# Designing a nanobody against a DUF4258 protein from Thermofilum adornatum

A phenylalanine on a strand of the target, offering both its ring and its backbone to a partner, marked the site studied here. The target was a DUF4258 domain-containing protein from Thermofilum adornatum, possibly a single domain of it, and the binder was a 113-residue nanobody. All structures and mutational effects came from computational assessment of the interface, and none was measured in the laboratory.

Target sequence: MIKKKLVFTKHAREAIVKRELDAESILNAILAPDELFWDRRSGCMVAIKKDDLALIVVYEVTNEKFRVVTAFKSSKLVKLIRSKLSKGFWVKIQ

Starting nanobody: QVQLQESGGGLVQPGGSLRLSCAASGTTFRSGETGWYRQAPGKERELVASIASNGFLAYAESVEGRFTISRDNVKNTLYLQMNSLKPEDTAMYYCRDYYSNSWGQGTQVTVSS

Computed backbone of the complex, before any changes:
Amino acid sequence: MIKKKLVFTKHAREAIVKRELDAESILNAILAPDELFWDRRSGCMVAIKKDDLALIVVYEVTNEKFRVVTAFKSSKLVKLIRSKLSKGFWVKIQ
Amino acid sequence: QVQLQESGGGLVQPGGSLRLSCAASGTTFRSGETGWYRQAPGKERELVASIASNGFLAYAESVEGRFTISRDNVKNTLYLQMNSLKPEDTAMYYCRDYYSNSWGQGTQVTVSS
């Protein structure tokens, strides 16, 4: 059985180290998000996993991989989502 | 305490191959995420490849298809098979055990003609 693999762009790799993130947490957010959006400007998916700080993962999906473009944490998740929705940037998927 | 020891670095020509090893004591790699990072002179340390606790593999886009991460749980050793090496792969390579938040001392990989 072929599993999708997790692939990081250069920007995402730098962000992971700088922001003290780990690949396992990013994978969990992609596979089991609390909320999922599509960003109509970039065509990327936006997965959100809620915890003390929300983990936001911006990624692309192909048949063979999840390509992580960036990831970051936010303490102001509600404000972030409202801003992106009101501007028409994000479309809710789940 | 936790000790991670990298080996297998060296000088190779472009297109060559190297296999890095990381032996661990004081922790069990099977317990959590483990991986390889690298740092080139004047640059930030960056993720190269990792294995999640459930066995899921992750790779930097620039090495995907050329590098293969693996783990031998009997020997408690993490590996990185590096094929089709390029000059931009030149860096100090570090083994990391995320569970213990431990790093090795690094092994130098230099790709030059």

Residues are numbered sequentially along each chain, without an antibody numbering scheme. In the starting model, binder L57, Y59 and E61 formed backbone hydrogen bonds with the target strand carrying L6 and that phenylalanine, F8. Framework glutamates paired with target K5, R13 and R67, while all three CDRs approached the acidic patch at target D22 and E24. Each variant was built on the best design so far, called the template, and compared with it.

## 1. L57F

L57, in CDR2, touched the target only through a backbone hydrogen bond to L6. Replacing it with phenylalanine was disfavored by the calculation. No reliable pose emerged, and since the leucine side chain had no target partner, the contacts did not explain the loss.

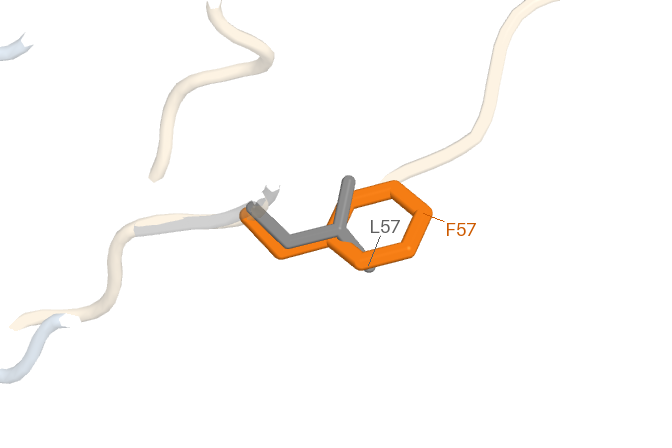
L57F is shown in the colors used for all close-ups (old side chain gray, new orange, target blue), with no target residue near enough to draw. Throughout, dashed lines are the polar contacts of just the one model drawn; the discussion ignores those that don't recur across predictions.

## 2. A58D

The methyl group of A58, in CDR2, rested against target L6 and F8. With aspartate there, predicted affinity fell. The complex could not be modelled with confidence, plausibly because a larger, charged group was being buried against two hydrophobic side chains.

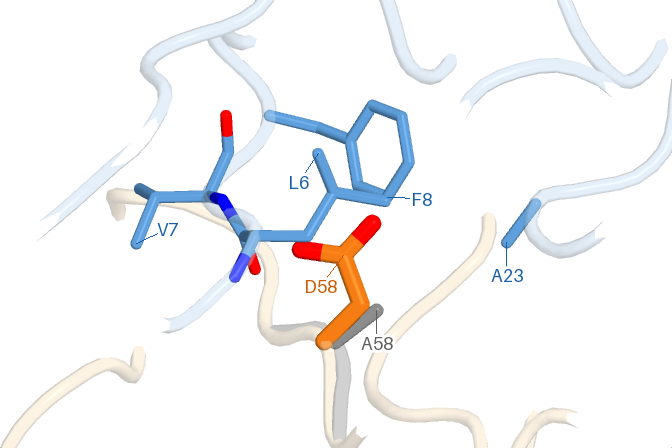
A58D is laid onto the template's pose beside target L6, V7, F8 and A23.

## 3. S53H

S53, in CDR2, hydrogen-bonded to target E24 through both backbone and side chain. Histidine left predicted binding essentially unchanged, and the template was retained. H53 lost the backbone bond but still hydrogen-bonded to E24 and also packed against it, apparently an even exchange.

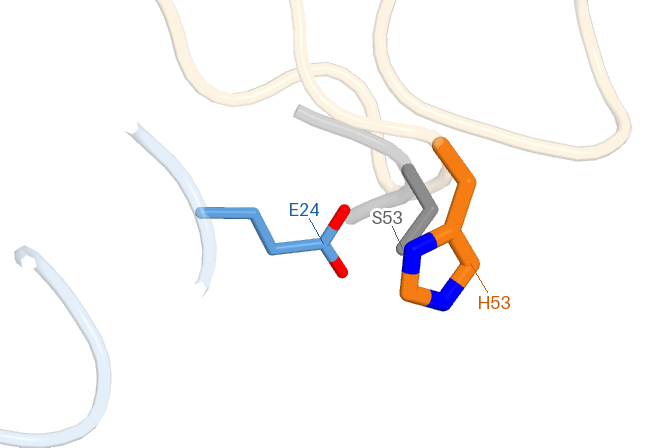
S53H is shown with target E24.

## 4. E33T/L57M/Y98N

E33, in CDR1, lay near the like charges of target D22 and E24, but packed against A23 and E24 and hydrogen-bonded to their backbone. L57 bonded to the target L6 backbone, and Y98, in CDR3, leaned on target D22. The triple variant came out behind in the prediction. It gave no dependable pose; the shorter residues at 33 and 98 may have sacrificed useful contacts, but no single mutation could be blamed.

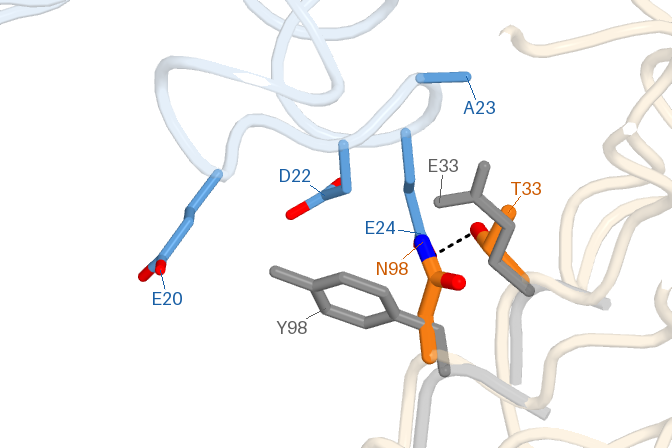
E33T and Y98N are shown near target E20, D22, A23 and E24.

## 5. A52F

A52, in CDR2, contacted only target E24. Phenylalanine at this position was predicted to strengthen binding. Its ring reached target L6, A23 and L27 as well as E24, probably filling a largely hydrophobic space between strand and helix that alanine had left open. This seemed to outweigh the packing lost by binder E33 and Y98, and the variant became the template.

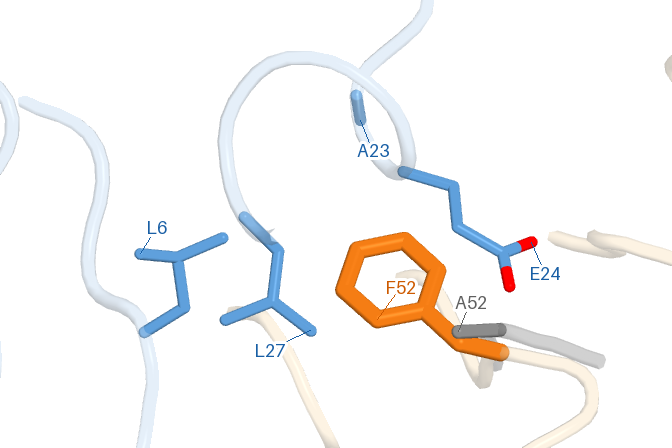
A52F is shown among target L6, A23, E24 and L27.

## 6. S53D/L57I

In the new template, S53 hydrogen-bonded to target E24 and L57 to the target L6 backbone. Predicted binding was reduced when both were mutated. I57 preserved the backbone bond, whereas D53 had no lasting contact with the target. Repulsion between aspartate and E24 was a likely cause, although neither mutation was tested alone.

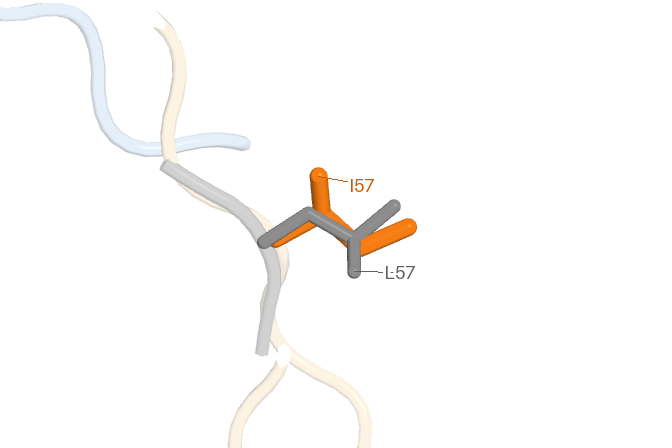
L57I is shown with no target residue within drawing range.

## 7. S53N/A58Y/Y99H

These mutations replaced the serine bonded to target E24, the alanine against target L6 and F8, and a CDR3 tyrosine with no persistent target contact. Predicted affinity fell sharply. No convincing complex was obtained. Crowding of the target strand by Y58 was a reasonable suspicion, though the other changes may have contributed.

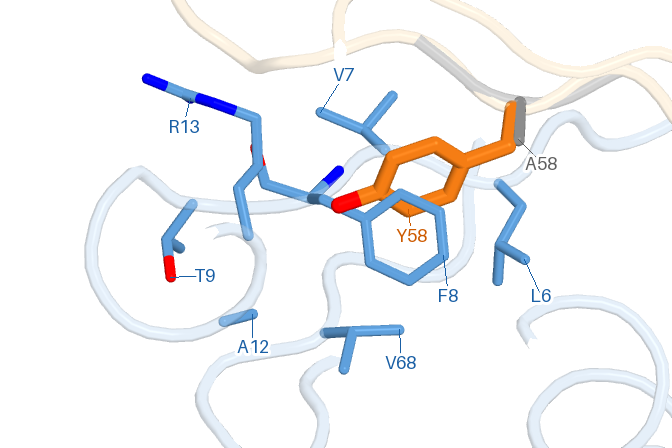
A58Y is laid onto the template's pose among target L6, V7, F8, T9, A12, R13 and V68.

## 8. E33I/A58V

E33 sat close to the negative charges of target D22 and E24, and A58 still met target L6 and F8. The pair of hydrophobic substitutions was strongly disfavored by the calculation, and the pose became uncertain. Any relief of charge repulsion was insufficient. Even valine may have been too bulky at 58, or isoleucine may have suited the polar patch poorly.

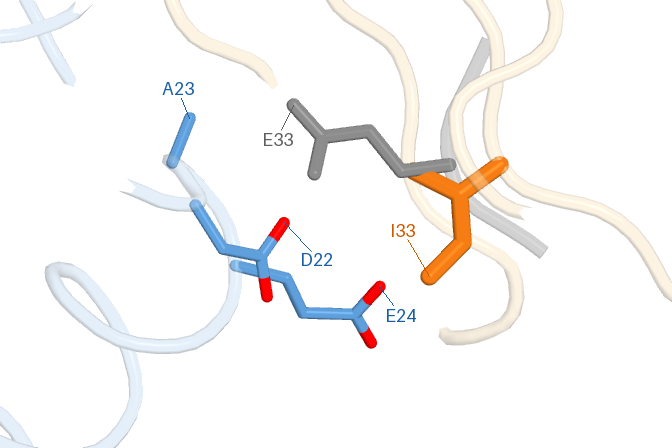
E33I is laid onto the template's pose near target D22, A23 and E24.

## 9. F56Y/L57A/A58H

Three consecutive CDR2 residues were changed: F56, which packed against target K4, K5, L6, L27 and F66, the backbone-bonded L57, and A58 beside target L6 and F8. The variant came out far behind in the prediction. It lacked a trustworthy pose, again consistent with crowding at 58, though the three effects could not be separated.

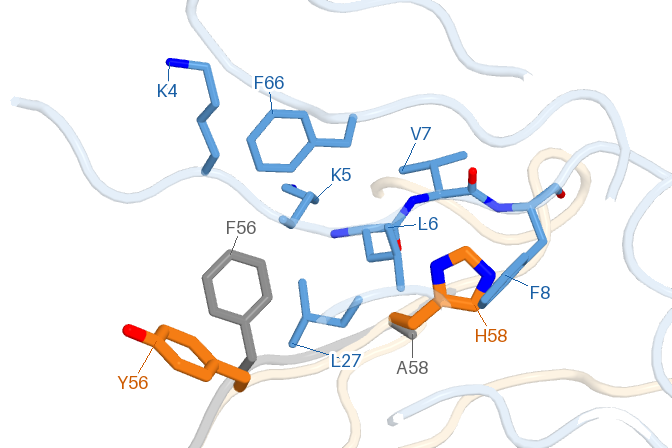
F56Y and A58H are laid onto the template's pose along target K4 to F8, with L27 and F66.

## 10. A58W

Here the alanine facing target L6 and F8 was exchanged for tryptophan, with no other mutation. The change was predicted to weaken binding greatly. No confident placement was found. Hydrophobic character alone was evidently insufficient: the large ring probably prevented the close approach needed for the flanking backbone bonds.

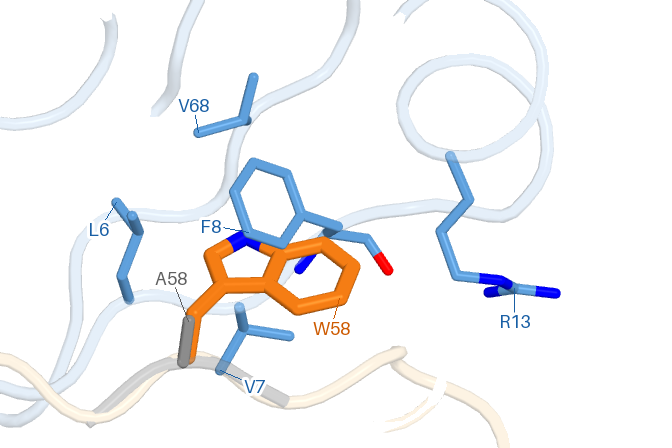
A58W is laid onto the template's pose against target L6, V7, F8, R13 and V68.

## 11. L57M

L57, with its backbone bond to target L6, was mutated to methionine on its own. Predicted affinity stayed about level, so the template stood. M57 only grazed L6 and binder F56 lost several contacts, while binder E33 gained a bond to the target A23 backbone and Y37 packed against target V17. These shifts may have offset one another.

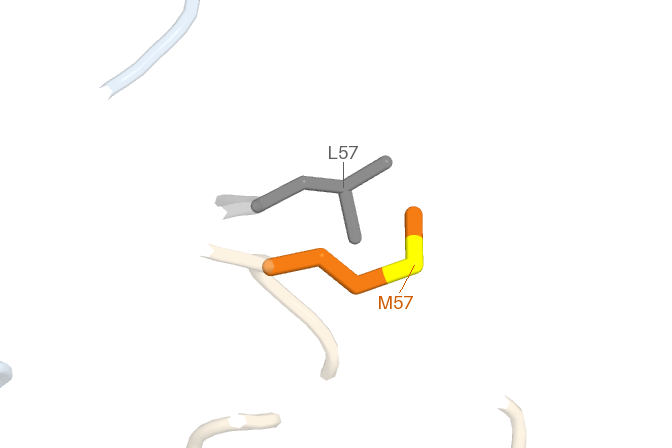
L57M is shown without target residues, none lying close enough.

## 12. F56I/Y98K

F56 spread across target K4, K5, L6, L27 and F66, whereas Y98 now made only glancing contact with target D22. With both mutated, predicted affinity rose substantially. K98 formed a salt bridge with D22, and I56 retained only the contact with L27. Charge complementarity at the acidic patch was a plausible source of the gain, but the smaller residue at 56 might also have fitted better alongside F52. Both mutations entered the template.

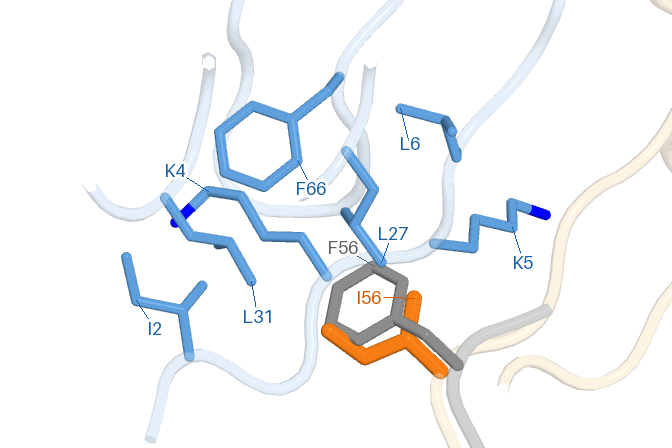
F56I is shown with target I2, K4, K5, L6, L27, L31 and F66.

## 13. T28D/T34S/A58G

T28 and T34, in CDR1, had no stable target contacts, and A58 packed against target L6 and F8. Predicted binding was improved in the triple variant. D28 and S34 remained out of contact, and G58 only brushed L6. However, binder F52 now reached target F8, K98 added a salt bridge to target E24, and framework E44 met target V17. Removing the methyl group may have let the surfaces settle together, although glycine was not tested alone. All three mutations were carried forward.

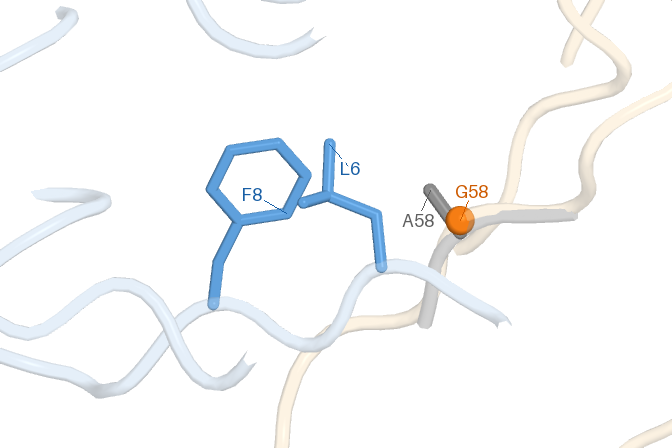
A58G is shown beside target L6 and F8.

## 14. F52P/S53Y/K98R

F52 packed against target L6, F8, A23, E24 and L27, S53 hydrogen-bonded to E24, and K98 bridged D22 and E24. Mutating all three greatly reduced predicted binding. The model no longer settled on a credible pose. Proline could have both vacated the ring's space and distorted CDR2, but its share of the loss was unresolved.

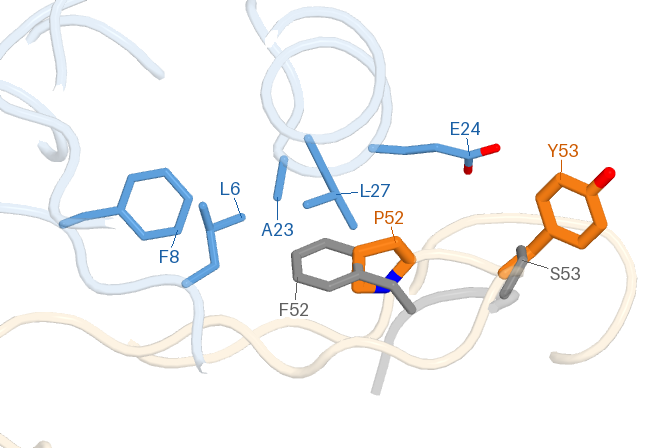
F52P and S53Y are shown with target L6, F8, A23, E24 and L27.

## 15. F29L/G32S/K98R

F29 and G32, in CDR1, made no regular contact with the target, while K98 paired with both target D22 and E24. The calculation disfavored this variant. L29 stayed out of contact, S32 scarcely reached E24, and R98 kept the D22 salt bridge but merely packed against E24. Binder E33 gained a backbone bond to E24. The lost salt bridge may have been the cost, or the CDR1 mutations may have altered the loop.

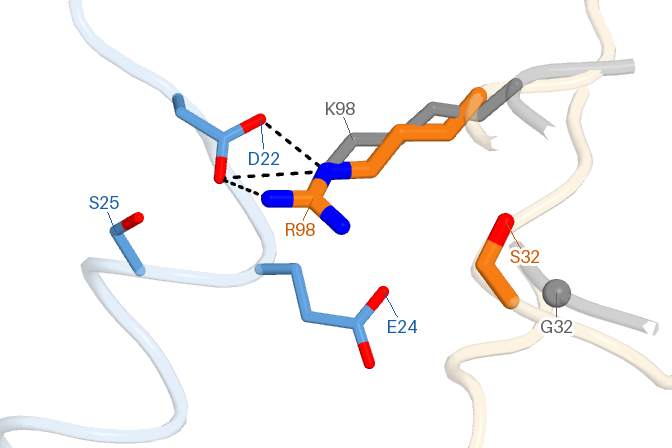
K98R and G32S are shown near target D22, E24 and S25.

## 16. F52Y/S53N/I56Q

These CDR2 mutations affected the ring between the target's strand and helix, the serine bonded to target E24, and the isoleucine against target L27. Predicted affinity fell steeply, and no well-defined pose remained. Polar groups at 52 and 56 may have been ill suited to the hydrophobic surface, and N53 may not have reproduced the serine's bonds.

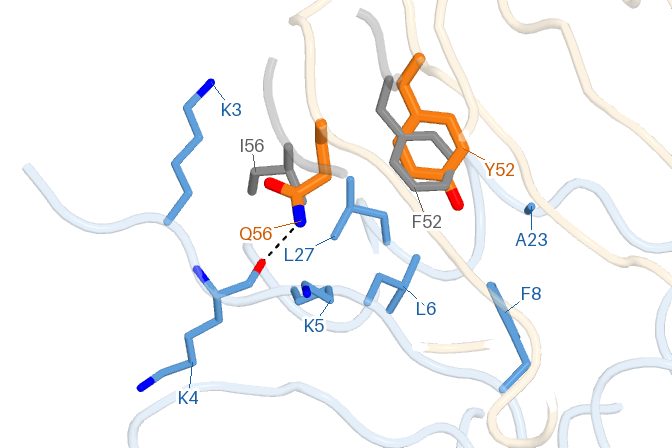
F52Y and I56Q are shown with target K3, K4, K5, L6, F8, A23 and L27.

## The final design and the preferences of the site

The best design was variant 13, which carried T28D/T34S/A52F/F56I/A58G/Y98K relative to the start. It came out far ahead of the starting nanobody in the prediction, with a confidently modelled interface.

Final nanobody: QVQLQESGGGLVQPGGSLRLSCAASGTDFRSGESGWYRQAPGKERELVASIFSNGILGYAESVEGRFTISRDNVKNTLYLQMNSLKPEDTAMYYCRDKYSNSWGQGTQVTVSS

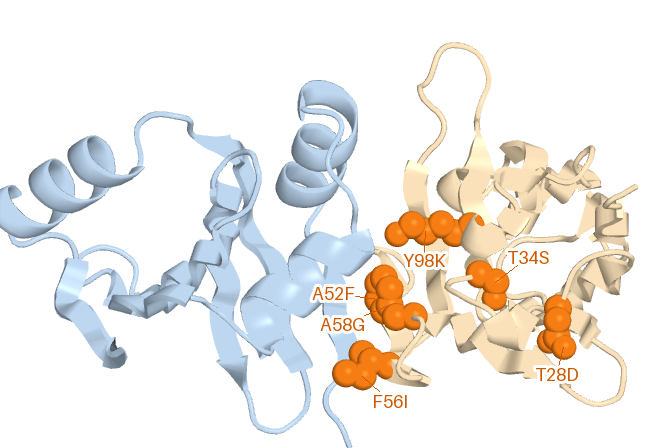
The final complex is shown with the target pale blue, the binder pale orange and the side chains that differ from the start as orange spheres.

The predictions favored a binder that lay close along the target strand, with the backbones of L57, Y59 and E61 bonded to target L6 and F8. Framework salt bridges surrounded this pairing: binder E46 with target R13, E61 with R67, and E64 with K5 and K65. These framework residues were never varied, so their importance was inferred from the model alone.

Among the mutated binder positions, the calculation favored phenylalanine at 52, the only gain isolated by a single mutation. The best combination also had isoleucine at 56 against target L27, minimal bulk at 58, and lysine at 98 between target D22 and E24. Position 53 accepted serine or histidine, both able to hydrogen-bond to E24, and position 57 accepted leucine or methionine.

The clearest feature to avoid was a side chain larger than alanine at 58, since every variant with one lost its confident pose. Phenylalanine at 57 was also disfavored. On the weaker evidence of combined mutations, the predictions argued against aspartate at 53, polar replacements at 52 and 56, and arginine in place of lysine at 98.